Researcher: The target is a STAS/SEC14 domain-containing protein from Rufibacter, possibly just one domain of it: MPIQLPFVYYQSHAFTIQYDEARSLGMAIWRGKFSKSDLQEAFLILIHVIDKYRLTRWLADDRKMKSMSEEERNWVFENVVPALLSGPLRRMAILPSEDAKQVEDIDHLVERAGDLGDFALRNFGSEEEALEWLMQE

The starting design is an 88-residue minibinder: GLKILSYTQEENGISLRLETEDGEATFNFDADNPQEFYQSLFKLFRSLSVDDLESFREAMRKVFPGFPDLFDSYLEQLIRERKEKEKQ

Here is the predicted structure of the unmutated complex.
Amino acid sequence: MPIQLPFVYYQSHAFTIQYDEARSLGMAIWRGKFSKSDLQEAFLILIHVIDKYRLTRWLADDRKMKSMSEEERNWVFENVVPALLSGPLRRMAILPSEDAKQVEDIDHLVERAGDLGDFALRNFGSEEEALEWLMQE
Amino acid sequence: GLKILSYTQEENGISLRLETEDGEATFNFDADNPQEFYQSLFKLFRSLSVDDLESFREAMRKVFPGFPDLFDSYLEQLIRERKEKEKQ
């Protein structure tokens, strides 16, 4: 059974956002193909929940997420990346997508972002390893 | 175009009264029900005309100086896409 956090913040057909305030942890779980509006809605909501609860840890469950278009990647780079880096989030663990093109999308976004400062981002092959790293002191 | 008739911040959220091309509408945000809030918000954005979206964007900048850049970017793109479709 995949990991579940105790509270569902938002759920749609394309993604679910959950959080656990006690662990200062949020999670997004993607379920496949998505429209541009699905992607933008997910990130708008994600930034809001991080800010509202001052979350410092994030688990991105991208395993079923499909690749983004060039327009979608540019929107994420121009709008979402700066918001994440300027907010309270400090660690993001990624469970990489089965879609190699989506993994390339993420790699390119990280490369374009350059210096992440105090923000750390790492890929993990298992939920257990990801959570262990996110919860380290 | 669209006018914000009133903006009220409440303990659990915000309330907006709007004058749209189709008449008066009320939008309520409940901080304890983000599912309903976001579904209503995005439904509102999808139902507004291009002119109303432009007016909403301008009005929010004036009434809410801390209007999140991410929402402004989203609105800008939505408006651009609808103008392109109207030309087709």

Where do they meet?

Modeller: The target offers a strand bearing Tyr9, Tyr10 and Gln11, beside a helical surface that includes Gln40, Glu41, Leu44, Ile45, Ile47, His48 and Trp75. The binder covers this mainly with its first and third helices. All structures and effects of replacements here come from prediction, not measurement. Each variant is compared with the parent, the best design so far.

Researcher: Binder Ala31, in a loop, makes a backbone hydrogen bond to target Lys52. What does Ala31Trp do?

Modeller: Predicted affinity is essentially unchanged. The tryptophan rests against target His48 while the bond to Lys52 disappears, perhaps an even trade. The parent stays.

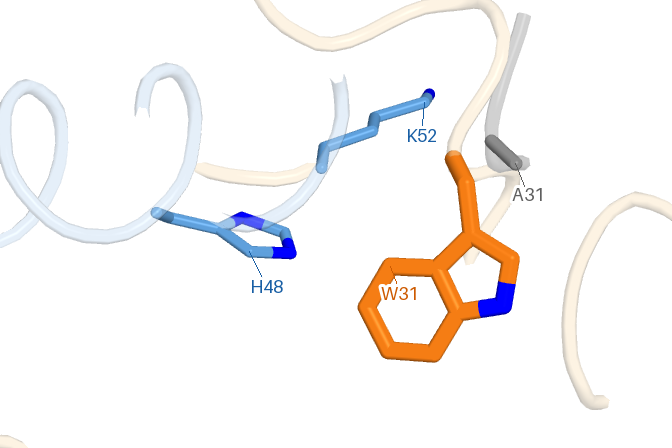
Ala31Trp near target His48 and Lys52, with the old side chain gray, the new one orange and target residues blue. Dashes in these pictures mark polar contacts in a single prediction; a bond that most other predictions lack is treated as absent in the text.

Researcher: What about Ala31Glu + Tyr38His? Binder Tyr38, in the first helix, touches target Tyr9, Tyr10, Ile45 and His48, hydrogen-bonding to the last.

Modeller: The pair is predicted to boost binding greatly and becomes the parent. His38 keeps those neighbours but hydrogen-bonds to Tyr9 instead, while Glu31 only grazes Lys52. Binder Pro68 and Leu70 now reach target His48, and binder Tyr74 bonds to target Gln40. The smaller ring may let the binder settle closer, though neither replacement can be credited alone.

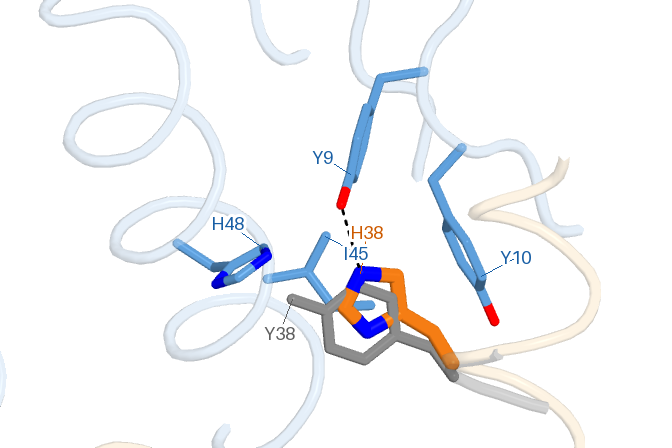
Tyr38His among target Tyr9, Tyr10, Ile45 and His48.

Researcher: And Leu44Ile + Gln77Glu? The binder's own Leu44 has no lasting target contact, while its Gln77, in the third helix, hydrogen-bonds to target Gln40 and Trp75.

Modeller: This is predicted to be tolerated, without gain, so the parent stays. Neither new residue holds on to the target, which suggests that Gln77's bonds are dispensable.

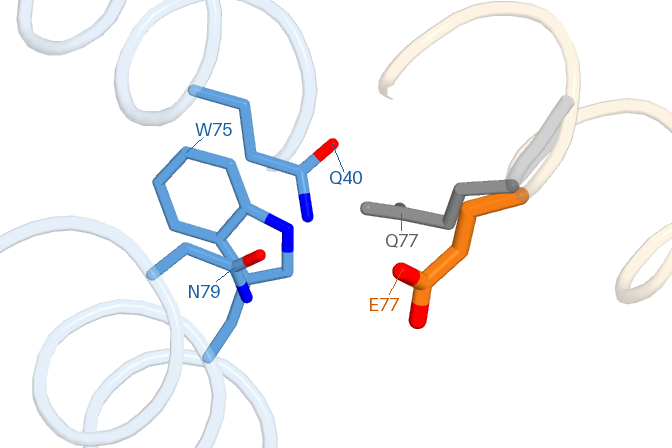
Gln77Glu with target Gln40, Trp75 and Asn79.

Researcher: Take Gln35Met + Tyr74Asp. Binder Gln35, in the first helix, touches target Tyr10 and Gln11 and bonds to the Gln11 backbone. Tyr74, in the third, lies against target Gln40 and Leu44, bonding to Gln40.

Modeller: The modelled interaction gets much weaker, with no reliable placement of the binder. Methionine cannot make the glutamine's hydrogen bond, and aspartate swaps a broad ring for a charge near hydrophobic Leu44. Either could be responsible.

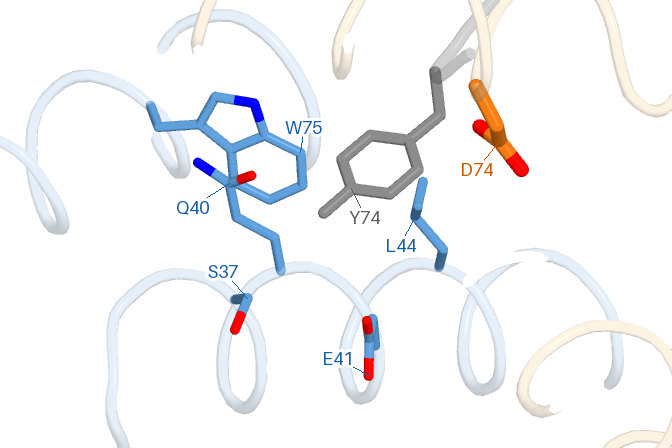
Tyr74Asp overlaid on the parent's pose, with target Gln40, Glu41, Leu44 and Trp75.

Researcher: How does Pro34Tyr + Phe42Trp + Arg46Phe fare? In the binder's first helix, Pro34 touches target Tyr9, Phe42 touches target Glu41 and Ile45, and Arg46 forms salt bridges with target Asp38 and Glu41.

Modeller: Predicted affinity decreases sharply, and the binding position becomes uncertain. Phenylalanine cannot pair with the acidic residues, and the larger rings at 34 and 42 may crowd the interface.

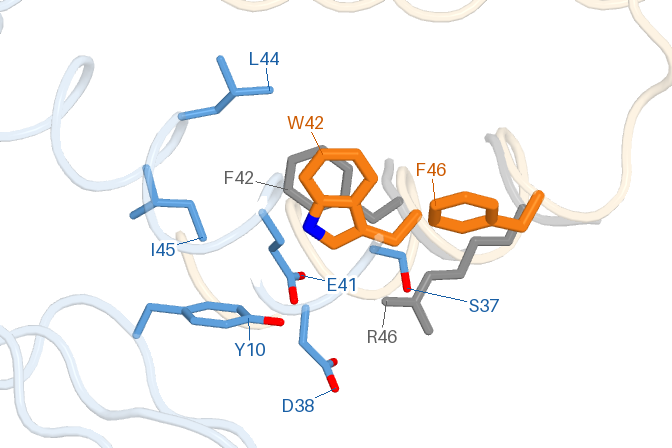
Phe42Trp and Arg46Phe with target Tyr10, Asp38, Glu41, Leu44 and Ile45.

Researcher: Consider Phe27Tyr + Gln39Lys + Tyr74Arg. Binder Phe27 is in a strand with no stable target contact, Gln39 leans on target Tyr10 from the first helix, and Tyr74 meets target Gln40 and Leu44.

Modeller: This variant is predicted to bind far more weakly, and no dependable complex emerges. Losing the ring over Leu44 may contribute, as may the added positive charges or a disturbed fold.

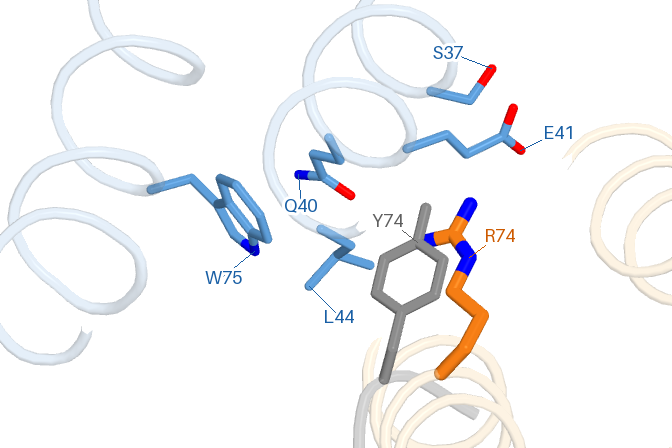
Tyr74Arg overlaid on the parent's pose, near target Gln40, Glu41, Leu44 and Trp75.

Researcher: Binder Pro68 sits in a loop against target His48. What happens with Pro68Leu?

Modeller: It is predicted to be very damaging. Leucine makes no lasting target contact, and binder Tyr74 loses its bond to target Gln40, although binder Phe42 gains contact with target Leu44. Proline's rigid ring probably shapes this loop and helps position the third helix.

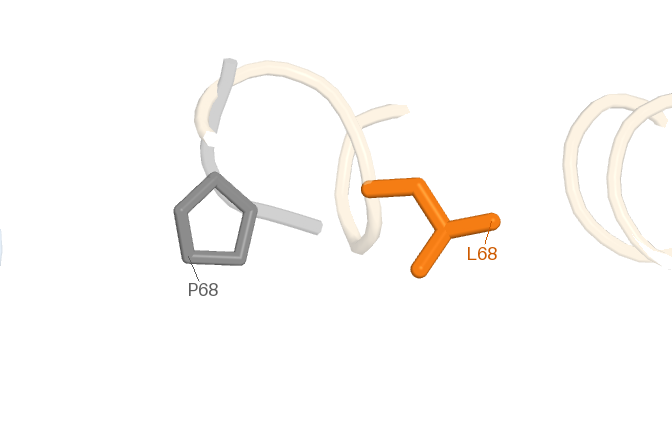
Pro68Leu with the parent overlaid on the new pose, and no target residue close enough to draw.

Researcher: And Leu5Tyr? Leu5 is in the binder's first strand, without steady contact to the target.

Modeller: Predicted affinity decreases steeply. The tyrosine makes no steady contact either, but binder Leu70 leaves target His48, and binder Glu81 approaches the like-charged target Glu71. The effect looks indirect, perhaps through the binder's own packing.

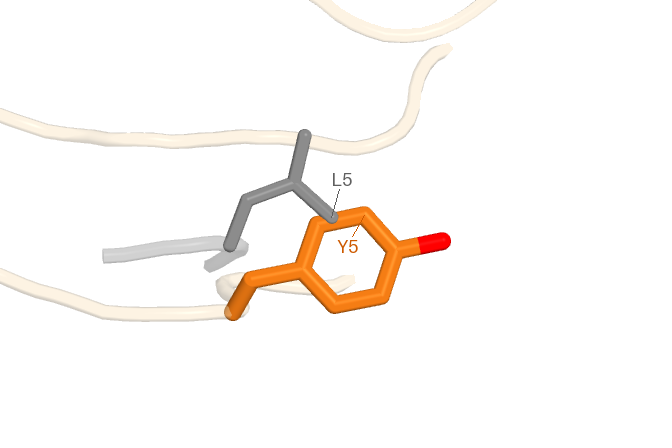
Leu5Tyr with the parent overlaid on the new pose, and no target residue near enough to show.

Researcher: What of Pro34Ile + Leu70Asp + Gln77Ser? Binder Pro34 touches target Tyr9 and Gln77 bonds to target Gln40 and Trp75. Leu70, in the third helix, lies against target Leu44, Ile47 and His48.

Modeller: Together they are predicted to diminish binding severely, leaving the binder's position unresolved. Aspartate is a likely cause, since burying a charge against leucine and isoleucine is costly, but the other replacements may share the blame.

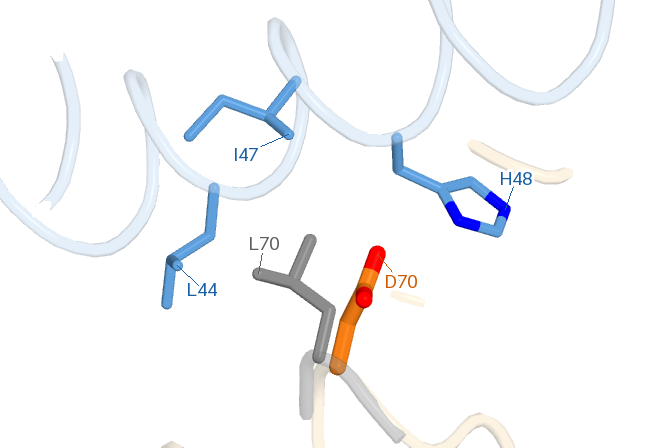
Leu70Asp overlaid on the parent's pose, beside target Leu44, Ile47 and His48.

Researcher: Now Ala59Leu + Leu70Val + Glu84Lys. Binder Leu70 covers that same patch, while Ala59 in the second helix and Glu84 in the third have no regular target contacts.

Modeller: The modelled interaction gets stronger, and this becomes the parent. Val70 touches target Ile47 and His48, leaving target Leu44, which binder Phe42 now reaches. Binder Gln77 trades target Gln40 for Asn79. A smaller hydrophobic residue may fit better, though Leu59 and Lys84, still out of contact, could help indirectly.

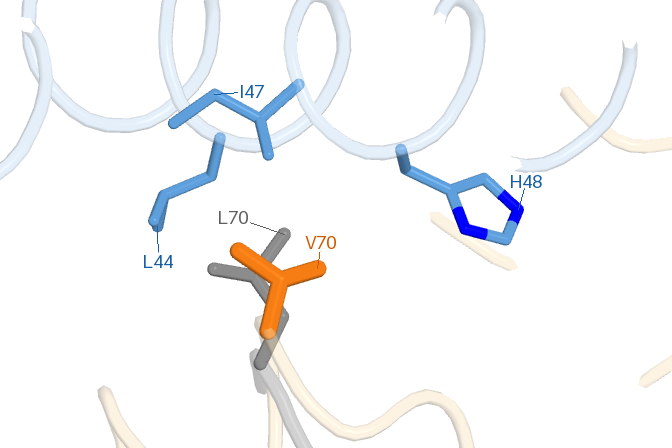
Leu70Val beside target Leu44, Ile47 and His48.

Researcher: What comes of His38Ile + Arg46Tyr + Tyr74Asn? Binder His38 bonds to target Tyr9 and touches Tyr10 and Ile45. Binder Arg46 pairs with target Glu41, and Tyr74 spans target Gln40, Leu44 and Trp75.

Modeller: Predicted affinity decreases drastically, and the complex has no trustworthy arrangement. The variant removes a hydrogen-bonding ring, a positive charge and a broad aromatic face at once, so their costs cannot be separated.

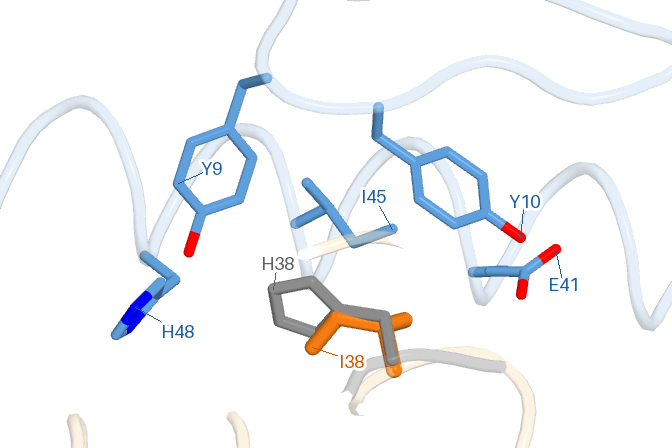
His38Ile among target Tyr9, Tyr10, Glu41, Ile45 and His48.

Researcher: And Tyr74Arg alone, replacing the ring that bonds to target Gln40 and covers Leu44 and Trp75?

Modeller: It is predicted to bind more weakly. Arginine keeps the Gln40 bond and touches Leu44 but misses Trp75, and binder Phe42 slips off target Leu44. The ring's packing therefore seems to matter beyond its hydrogen bond.

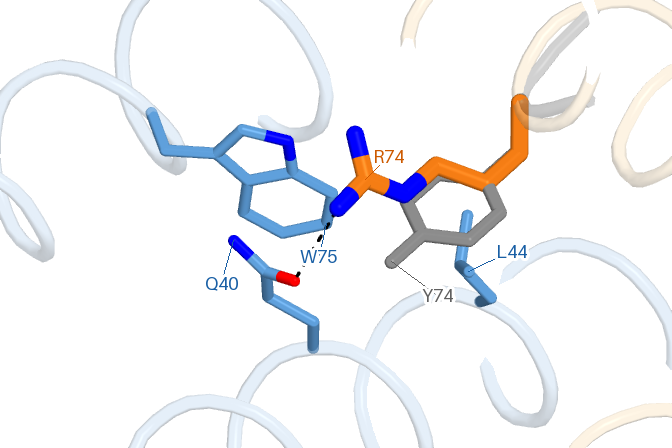
Tyr74Arg with target Gln40, Leu44 and Trp75.

Researcher: Take Glu31Asp + Gln35His + Phe71Gln. Binder Glu31 brushes target Lys52, and Gln35 touches target Tyr10 and bonds to the Gln11 backbone. Phe71, in the third helix, rests on target Leu44 and His48.

Modeller: The combination is predicted to be highly damaging, with no convincing binding position. Glutamine at 71 would cover Leu44 poorly, and histidine at 35 may miss the backbone bond.

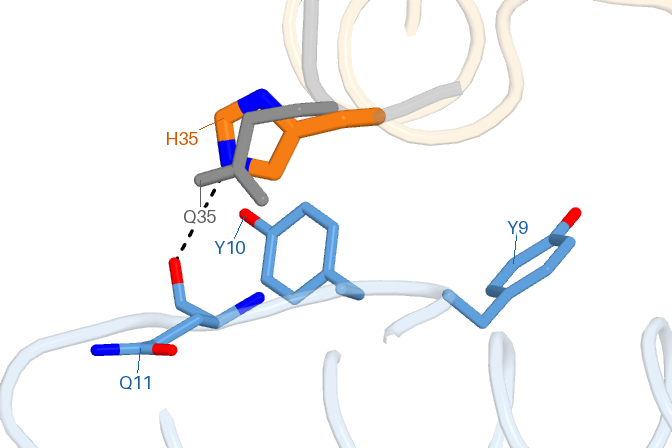
Gln35His by target Tyr9, Tyr10 and Gln11.

Researcher: What about Gln35Glu + Gln39His + Phe42His? Both binder glutamines touch target Tyr10, with Gln35 also bonding to the Gln11 backbone, and Phe42 lies over target Glu41, Leu44 and Ile45.

Modeller: The modelled interaction gets far weaker, and the binder's placement is unreliable. Glutamate lacks the amide's hydrogen bond donor, and histidine is more polar than phenylalanine against Leu44 and Ile45. Both are plausible costs.

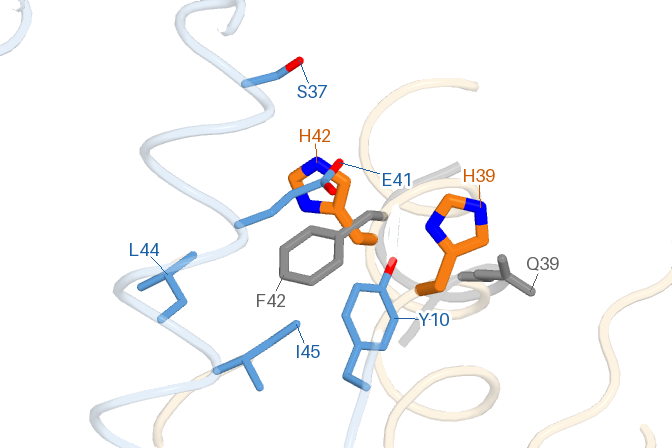
Phe42His and Gln39His overlaid on the parent's pose, with target Tyr10, Glu41, Leu44 and Ile45.

Researcher: Binder Ser49 is in a loop with no persistent target contact. What does Ser49Lys do?

Modeller: It is predicted to be advantageous and joins the parent. The lysine makes no steady contact itself, but nearby binder Arg46 gains a hydrogen bond to target Ser37 and a salt bridge to target Asp38. The extra positive charge may suit this acidic region, or the loop may position Arg46 better.

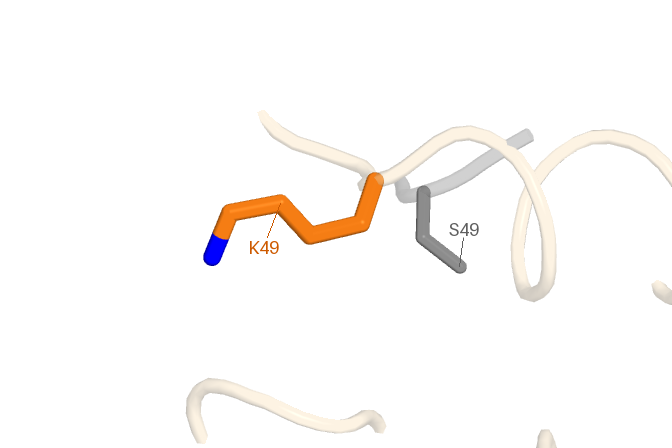
Ser49Lys, with no target residue close enough to draw.

Researcher: And Phe42Ala, where the binder's ring covers target Glu41, Leu44 and Ile45?

Modeller: This single replacement is predicted to diminish binding greatly, and a well-defined complex is lost. Alanine probably leaves a gap over the hydrophobic centre of the site.

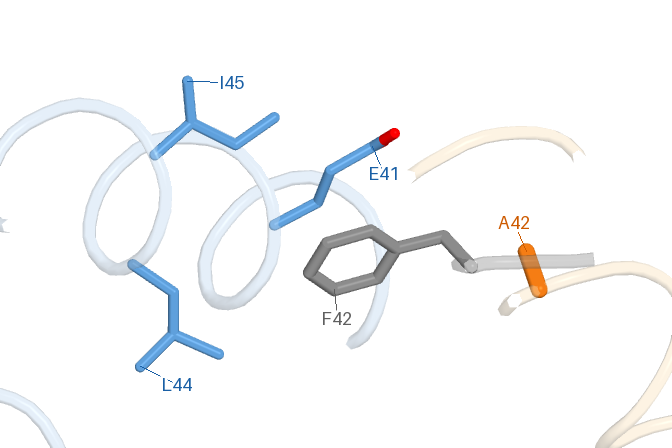
Phe42Ala overlaid on the parent's pose, beside target Glu41, Leu44 and Ile45.

Researcher: How about His38Tyr + Phe42Trp + Val70Ile? Binder His38 bonds to target Tyr9 and touches Tyr10 and Ile45, Phe42 covers target Glu41, Leu44 and Ile45, and Val70 touches target Ile47.

Modeller: Predicted affinity decreases. Tyr38 keeps the histidine's contacts, and Ile70 adds target Leu44, but Trp42 loses target Ile45. All three are larger than the residues they replace, so mild crowding is possible, though none is isolated.

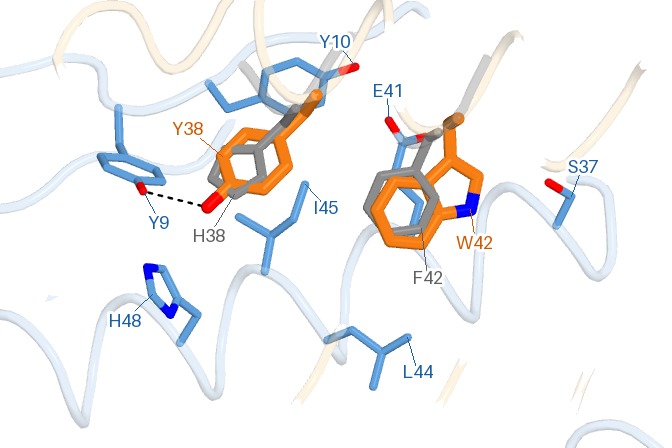
His38Tyr and Phe42Trp with target Tyr9, Tyr10, Glu41, Leu44, Ile45 and His48.

Researcher: Which design is best overall?

Modeller: The one carrying Ala31Glu + Tyr38His + Ser49Lys + Ala59Leu + Leu70Val + Glu84Lys. It has a confidently modelled interface and is predicted to bind far more tightly than the start: GLKILSYTQEENGISLRLETEDGEATFNFDEDNPQEFHQSLFKLFRSLKVDDLESFRELMRKVFPGFPDVFDSYLEQLIRERKKKEKQ

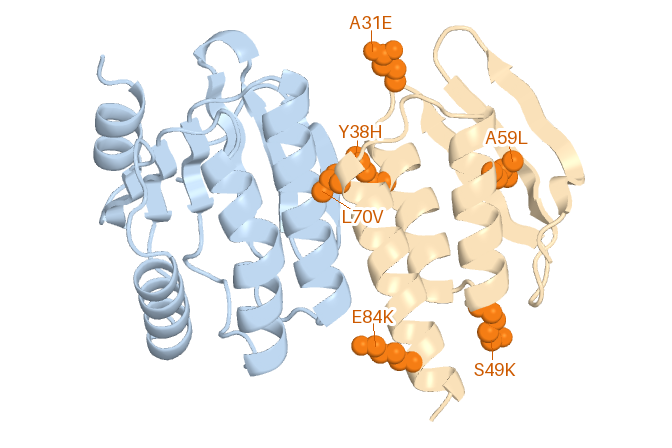
The final complex, with the target pale blue, the binder pale orange and side chains that differ from the start as orange spheres.

Researcher: So what does this target want from a binder?

Modeller: The predictions favor aromatic cover over target Leu44 and Ile45, supplied by binder Phe42 and Phe71, with Tyr74 extending to target Gln40 and Trp75. They favor proline at binder position 68 against target His48, and a compact hydrophobic residue at 70 against target Ile47.

Along the target's Tyr9 to Gln11 strand, the preferred binder has Pro34, Gln35, His38 and Gln39, combining packing with hydrogen bonds. Near target Asp38 and Glu41, positive charge is favored, through binder Arg46 and nearby Lys49. Binder positions 31 and 77 appear more forgiving.

The clearest replacements to avoid are Phe42Ala, Pro68Leu, Tyr74Arg and, despite its lack of target contact, Leu5Tyr. Putting polar or charged residues over the hydrophobic patch, or enlarging several interface residues together, also looks unfavorable, though that evidence comes mostly from combined replacements.